Substitutions in a nanobody against a Bacillus cereus group protein

The target is a conserved domain protein from the Bacillus cereus group.

Target sequence: MKEVTIREFIKGVNDKKNLRVILENDFLSMQSNKVLNLECRIGKIVINDWEVNIKNCKILTVEKEYIITDDYSNTKLIVYPSV

Starting nanobody, numbered sequentially along the chain: QVQLVESGGGLVQAGGSLRLSCAVSGRVSSVKLLGWFRQAPGKEREFVAGIDIELDTIYVADSAKGRFTISRDNAKNSVYLQMDSLKPEDTALYYCAATENGRFWNFYRGGPDIYWGQGTQVTVSS

Backbone model:
């Protein structure tokens, strides 16, 4: 619903303890209930030991979720707090 | 030092369902990734679905998304693949696979540090 910057996204998730992640692309879907490391570098998002290349990411926030999309790789990443 | 025994394969009509089971024994506590691959005749073995045990993370290949569900029974050291909405293209020898290496990409690519079962045949008739 509301677009945010990569810095706003990192700030928003850094103060959360229990994050869950869903990632989908052309090759696979991934769902994790334990995110111990989540960081964003130029062109990459790192989830634990998994790196996802995102070239033109757009980050939206709605309710308690962050939705990251990349038009070139057909990648969707949802980050949200676990219960 | 890790042994895998698959079961549950068979012949099923398109649109049908099968549930594969894999019993894991031996050095079970060292297993970090556990899952399923398949190999159709004349094709390379490909990743289907997997679980990272320590991180409670599930991976499903795009070809299986929405149709196959992987699950694990911690008490029985078993992993399952529920296959629904089966298509003739799903016909393959299905392998249970495990690795002590926590690197998903090495597992996804079918690397040399993977323990393999003997496979169970799934045949989907049109």
């Amino acid at each position: 619903m509301k677009e945010v910057t990569i810095r706003e996204f990192i700030k928003g998730v850094n103060d959360k303890k229990n994050l869950r992640v869903i990632l989908e692309n052309d090759f696979l879907s991934m769902q994790s209930n334990k995110v111990l490391n989540l960081e964003c570098r130029i062109g990459k998002i790192v989830i634990n030991d998994w790196e996802v290349n995102i070239k033109n990411c757009k980050i939206l926030t709605v309710e308690k979720e962050y939705i990251i999309t990349d038009d070139y790789s057909n990648t969707k990443l949802i980050v949200y707090p676990s219960v | 030092q890790v042994q895998l025994v698959e079961s549950g394969g068979g012949l099923v009509q398109a649109g049908g369902s099968l549930r594969l089971s894999c019993a894991v024994s031996g050095r079970v506590s060292s297993v970090k990734l556990l899952g399923w691959f398949r190999q159709a005749p004349g094709k390379e073995r490909e990743f289907v679905a997997g679980i990272d045990i320590e991180l409670d993370t599930i991976y499903v290949a795009d070809s299986a998304k929405g149709r196959f569900t992987i699950s694990r029974d911690n008490a029985k050291n078993s992993v399952y693949l529920q296959m629904d909405s089966l298509k003739p293209e799903d016909t393959a020898l299905y392998y249970c696979a495990a690795t002590e290496n926590g690197r998903f990409w090495n597992f996804y690519r079918g690397g040399p540090d993977i323990y393999w079962g003997q496979g169970t045949q799934v045949t989907v008739s049109s």

Every structure and outcome here comes from computed predictions of the interface, not from measurement.

Round 1 makes E54Y+F104I, and the modelled interface deteriorates sharply. In CDR2, E54 only grazes target K34, while tyrosine rests against target L36. In CDR3, F104 lies against both target L28 and W50, but the smaller isoleucine reaches only W50. Binder D56 also loses its hydrogen bonds to target N33, and binder D62 its contact with target D26. An aromatic ring may span L28 and W50 better, though the effects of the two substitutions cannot be separated.

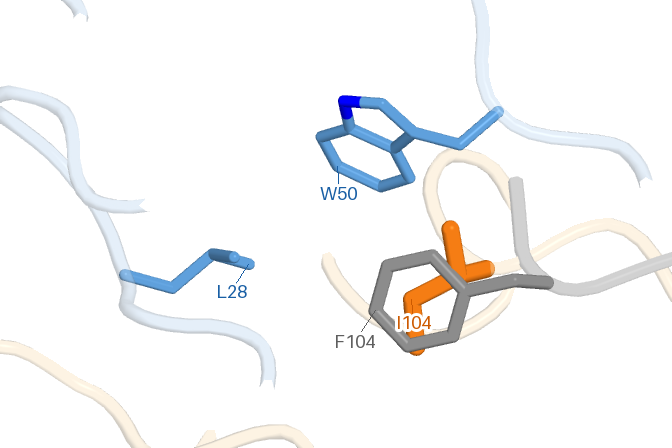
F104I beside target L28 and W50, with the old side chain in gray, the new one in orange and target residues in blue. Throughout, dashed lines are the polar contacts of just the one model drawn; the text counts only contacts that most of the models share.

With W105G in round 2, the modelled interface improves. The CDR3 tryptophan lies against target W50, whereas glycine has no lasting contact with the target. Losing a contact does not explain a gain, but removing the bulky ring may let the loop settle more comfortably. W105G is carried forward into the parent sequence, the best design so far.

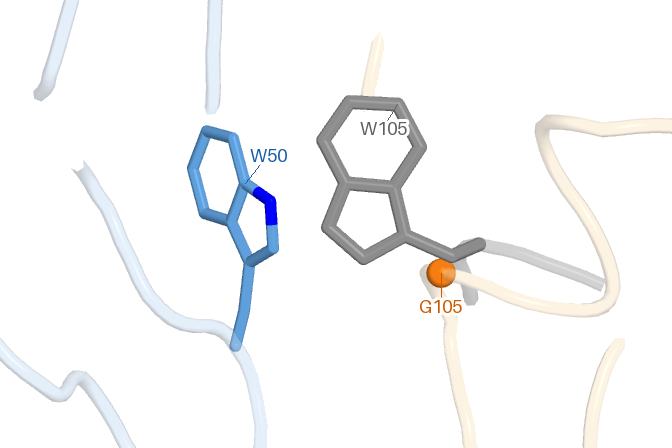
W105G, shown with target W50.

Round 3 tries Y59N, and the modelled interface deteriorates greatly. Y59, in CDR2, sits against target M30 and W50, large nonpolar side chains that suit an aromatic partner. With asparagine, the nanobody cannot be placed reliably on the target. A short polar amide probably cannot cover the surface that the ring does.

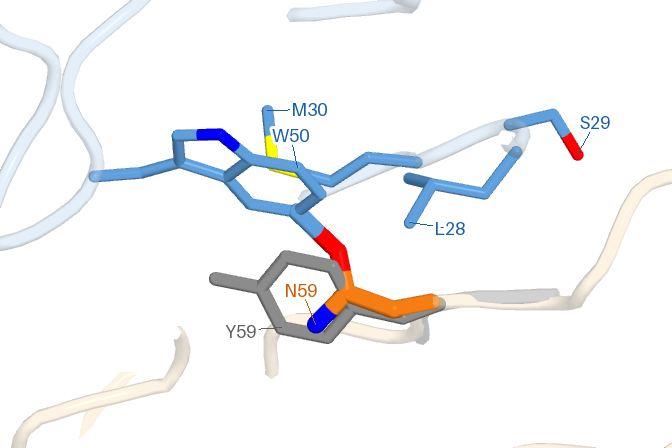
Y59N among target L28, S29, M30 and W50.

I114V, in round 4, leaves the modelled interface essentially unchanged. Neither isoleucine nor valine at this CDR3 position keeps in touch with the target, so trimming one carbon plausibly matters little. The parent sequence retains I114.

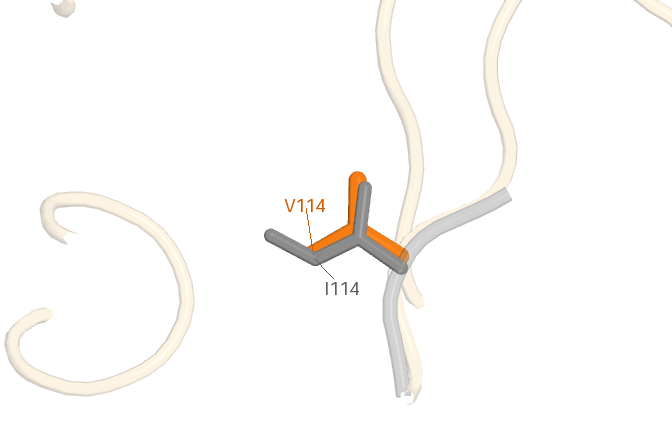
I114V, with no target residue near enough to be drawn.

Round 5 combines L55V+G102N, and a large deterioration of the modelled interface follows. In the parent sequence, L55 of CDR2 has a backbone hydrogen bond to target S32 and leans on target N48. Valine keeps both and adds target L36. In CDR3, asparagine forms a hydrogen bond to target D49, which G102 hardly reaches. Meanwhile, binder D56 loses a hydrogen bond to target N33. The cause is unclear, but added contacts evidently do not guarantee a better design.

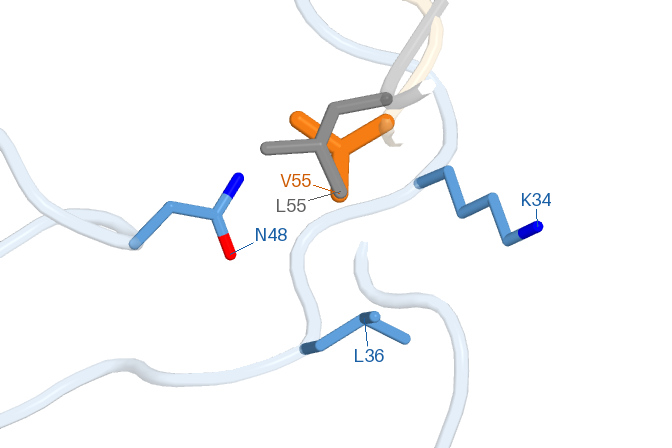
L55V with target K34, L36 and N48.

After I58L+F104V in round 6, the modelled interface deteriorates severely. I58, in CDR2, pairs its backbone with that of target Q31 on a strand, and binder F104 covers target L28 and W50. The variant has no dependable bound arrangement. Valine may be too small to replace the ring, although leucine, which favors strands less than isoleucine does, could share the blame.

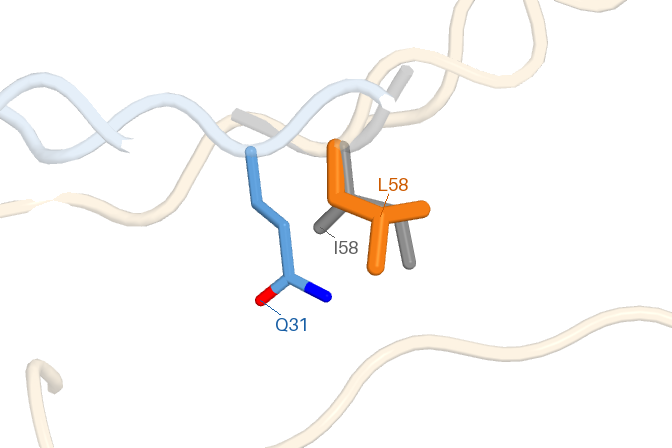
I58L next to target Q31.

Round 7 makes L55E alone, and the modelled interface deteriorates steeply. Glutamate preserves leucine's backbone hydrogen bond to target S32 and its contact with target N48, and adds a hydrogen bond to N48. Binder D56, however, loses a hydrogen bond to target N33. One reading is that partly burying a carboxylate, near the acidic target D49, costs more than the new bond returns.

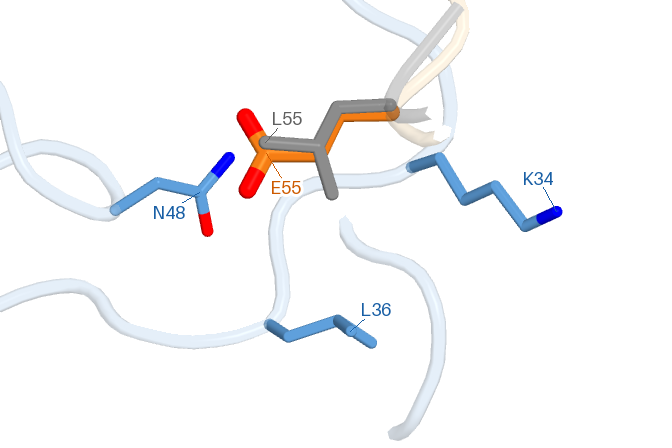
L55E alongside target K34, L36 and N48.

In round 8, L55E+I58R makes the modelled interface deteriorate by a wide margin. E55 still touches target N48, but lacks leucine's backbone hydrogen bond to target S32 and brings its negative charge close to target D49. Binder R58 keeps the backbone pairing with target Q31, a bond that does not use the side chain. Since L55E is damaging alone, it may be enough to account for this result.

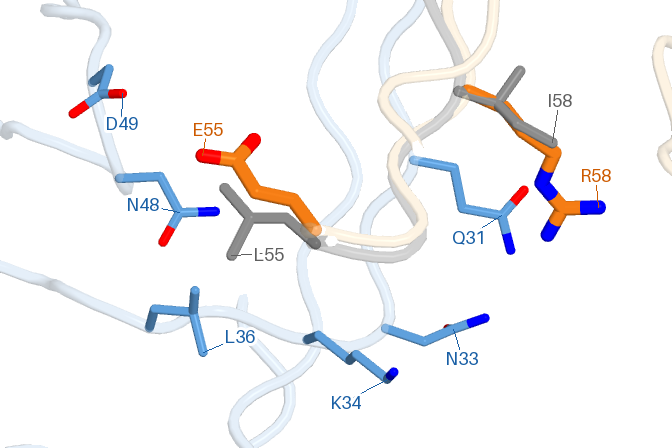
L55E+I58R with target Q31, N33, K34, L36, N48 and D49.

Round 9 introduces L55R+I58M, and the modelled interface deteriorates, though less heavily. R55 retains leucine's contacts with target S32 and N48 and adds a salt bridge to target D49, while M58 maintains the backbone pairing with target Q31. A positive charge may suit this neighborhood better than a negative one. Even so, an exposed salt bridge often gains little, because water already solvates both partners well.

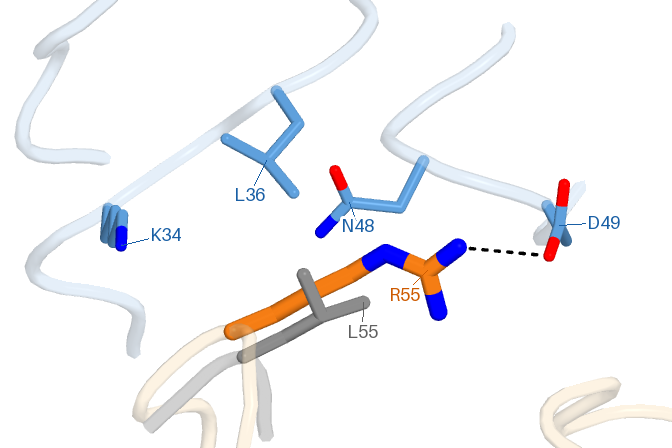
L55R near target K34, L36, N48 and D49.

Round 10 brings G102R, with which the modelled interface deteriorates. Arginine lies against target D49, which glycine only brushes, but forms no salt bridge. Over in CDR2, L55 loses its backbone hydrogen bond to target S32, and D56 its hydrogen bonds to target N33. Extra bulk in CDR3 seems to come at the expense of the fit of another loop.

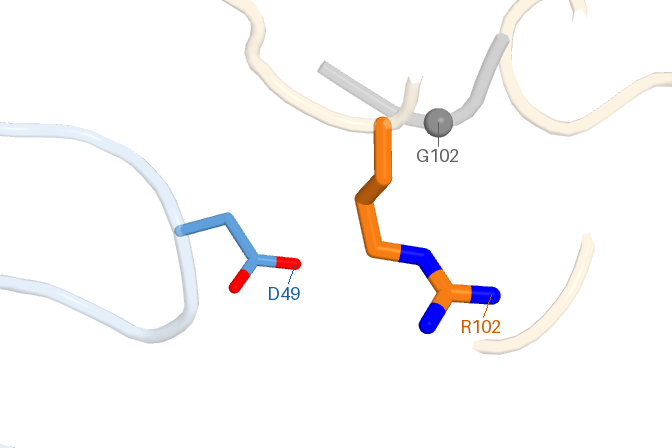
G102R and target D49.

With D56R+Y108F in round 11, the modelled interface deteriorates strongly. Binder D56 holds target N33 through backbone pairing and a further hydrogen bond, and arginine keeps only the pairing. In CDR3, phenylalanine meets target L28 just as Y108 does. The visible change points toward position 56, where a short acid becomes a long base, but neither substitution is tested alone.

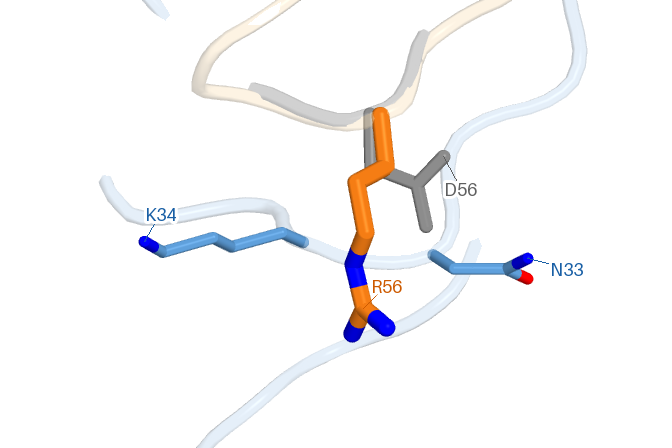
D56R beside target N33 and K34.

Round 12 tests F104H, and the modelled interface deteriorates drastically. Phenylalanine bridges target L28 and W50, whereas the histidine variant yields no trustworthy placement. Histidine is aromatic too, but smaller and more polar. Together with the paired isoleucine and valine substitutions, this suggests that the position needs both size and a hydrophobic face.

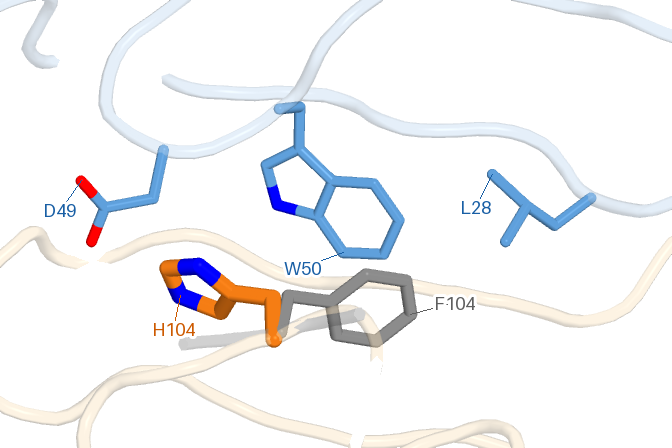
F104H with target L28, D49 and W50.

T57R follows in round 13, and the modelled interface deteriorates greatly. T57, in CDR2, nestles against target M30 and S32 and forms a hydrogen bond to S32. With arginine, no convincing complex is predicted. Its long, charged side chain probably cannot fit where the two backbones run so close together.

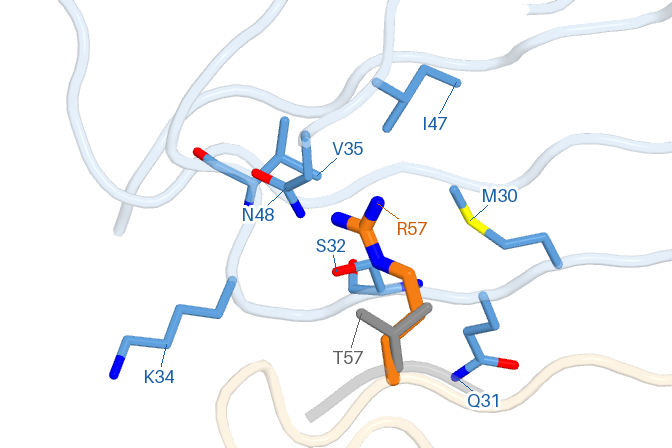
T57R, laid onto the earlier design's pose, among target residues including M30, Q31, S32 and N48.

Round 14 makes L55F+Y108D, and the modelled interface improves. Phenylalanine keeps leucine's backbone hydrogen bond to target S32 and contact with target N48, and extends to target D49. Aspartate at 108 gives up tyrosine's contact with target L28 and finds no stable partner. Binder D52 now sits near the like charge of target D49, apparently at a tolerable cost. A broad, uncharged ring at 55 is a plausible source of the gain, but the credit belongs to the pair. Both join W105G in the parent sequence.

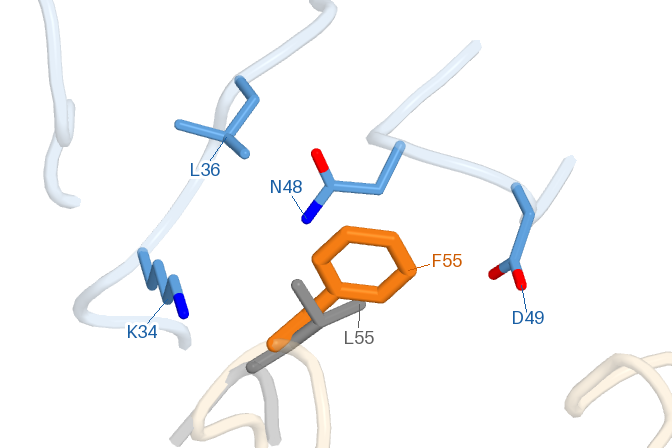
L55F beside target K34, L36, N48 and D49.

In round 15, R103D causes the modelled interface to deteriorate sharply. R103, in CDR3, rests on target D49, while aspartate only skims target D49, W50 and E51. Binder F55 gains contact with target L36 and binder D52 is no longer close to D49, but binder D56 loses its backbone pairing with target N33, and binder D62 its contact with target D26. Reversing the charge beside acidic target residues likely causes repulsion that shifts the whole nanobody.

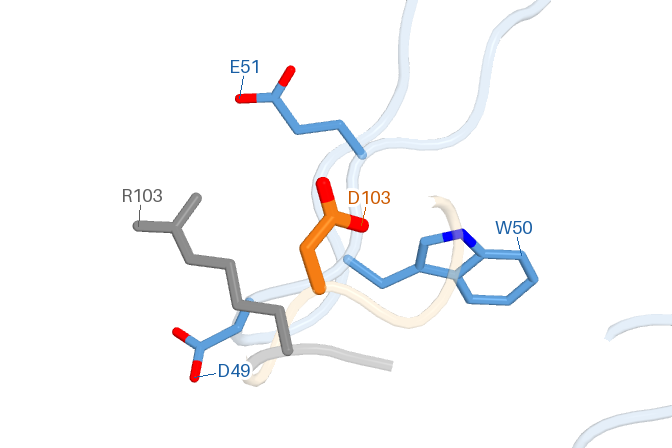
R103D near target D49, W50 and E51.

Round 16 pairs E54Y+R103K, and the modelled interface deteriorates heavily. In this parent sequence, E54 has a backbone hydrogen bond to target K34 and lies near the like charge of target D49. Tyrosine removes that repulsion but loses the bond, scarcely reaching K34. Lysine at 103 keeps the positive charge, yet trades arginine's close contact with D49 for a light touch on target D49 and E51. Charge alone may not suffice there, although E54Y, also present in round 1, could be responsible.

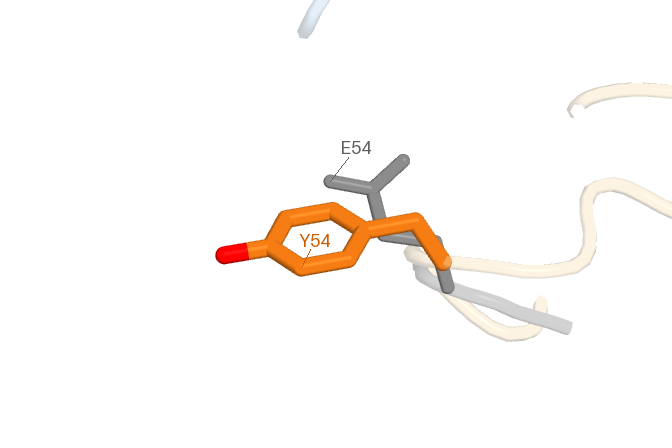
E54Y, with no target residue close enough to appear.

With T57N in round 17, the modelled interface deteriorates severely. Threonine fits against target M30 and S32, with a hydrogen bond to the latter, but the asparagine variant cannot be positioned with any certainty. Asparagine can also form hydrogen bonds, so polarity without threonine's compact, branched shape appears insufficient.

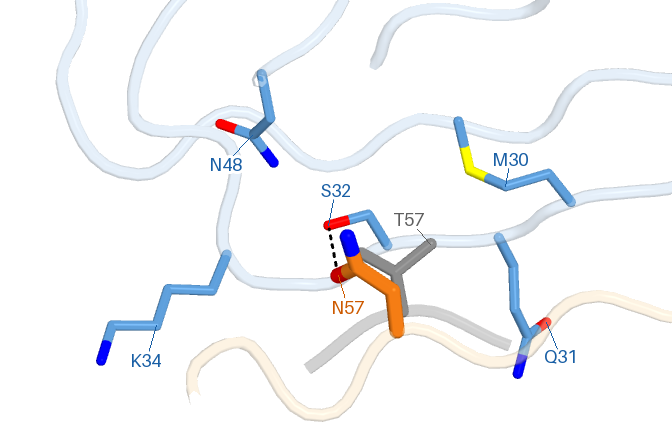
T57N among target M30, Q31, S32, K34 and N48.

Round 18 tries T57V, and again the modelled interface deteriorates greatly. No reliable complex emerges, although valine has nearly the shape of threonine. It carries a methyl in place of the hydroxyl, so its side chain cannot hydrogen bond to target S32. Taken with arginine and asparagine, this implies that the site needs small size and the hydroxyl together.

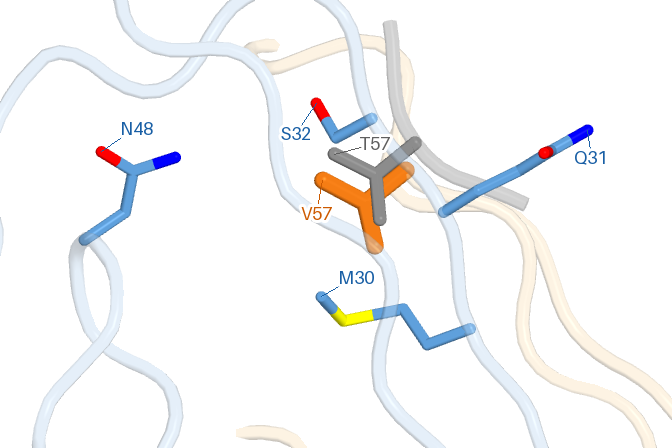
T57V with target M30, Q31, S32 and N48.

F55Y+D56F, in round 19, brings a large deterioration of the modelled interface. In the parent sequence, F55 contacts target S32, N48 and D49, and D56 pairs its backbone with target N33. The variant's placement is too uncertain to show new contacts. Either the added hydroxyl at 55 or a bulky hydrophobic ring at 56, beside a polar target loop, could be the cause.

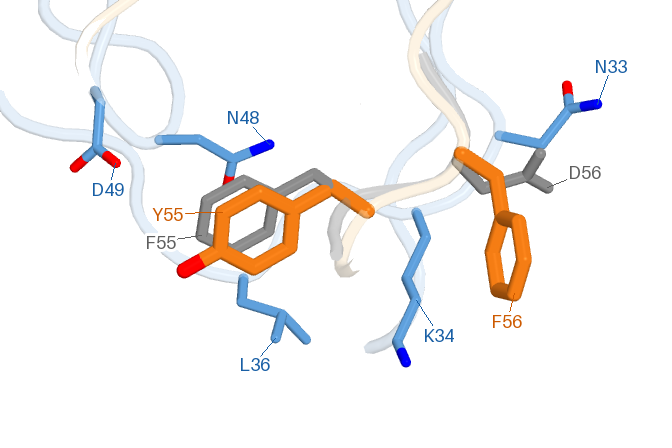
F55Y+D56F beside target N33, K34, L36, N48 and D49.

The best design overall is that of round 14, which carries L55F+W105G+Y108D. Its modelled interface is greatly improved over the starting design's and is predicted with confidence.

Final sequence: QVQLVESGGGLVQAGGSLRLSCAVSGRVSSVKLLGWFRQAPGKEREFVAGIDIEFDTIYVADSAKGRFTISRDNAKNSVYLQMDSLKPEDTALYYCAATENGRFGNFDRGGPDIYWGQGTQVTVSS

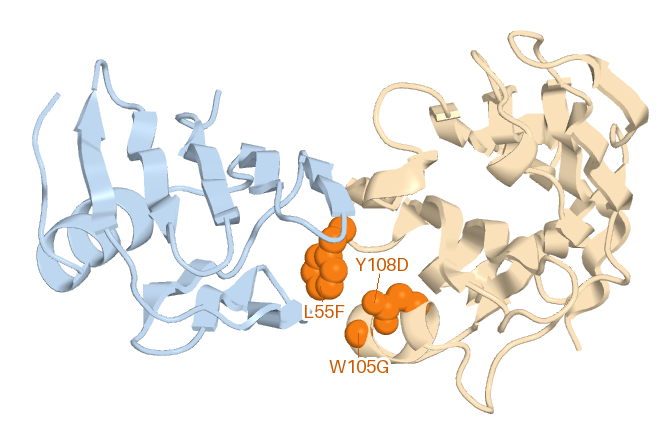
The whole final complex, with the target in pale blue, the binder in pale orange and the side chains that differ from the start as orange spheres.

Against this target, the predictions favor a binder that runs CDR2 and the adjoining framework along the target's backbone, with binder D56, I58, V60 and D62 pairing with target N33, Q31, S29 and F27, respectively. Binder K65 and K32 add salt bridges to target E24 and D49, though neither lysine is tested by substitution. The clearest side-chain preferences are threonine at 57, compact and able to hydrogen bond to target S32, and the large aromatic rings of Y59 and F104 over the hydrophobic patch formed by target L28, M30 and W50. Near target N48 and D49, the predictions favor arginine at 103 and a sizeable nonpolar residue at 55, with phenylalanine doing best when accompanied by Y108D. Glycine is preferred to tryptophan at 105, and neither 105 nor 108 needs to touch the target.

The predictions disfavor new negative charges at 55 or 103 near target D49, smaller or more polar replacements for the rings at 59 and 104, and substitutions that win a local contact while loosening CDR2's hydrogen bonds to target S32 and N33.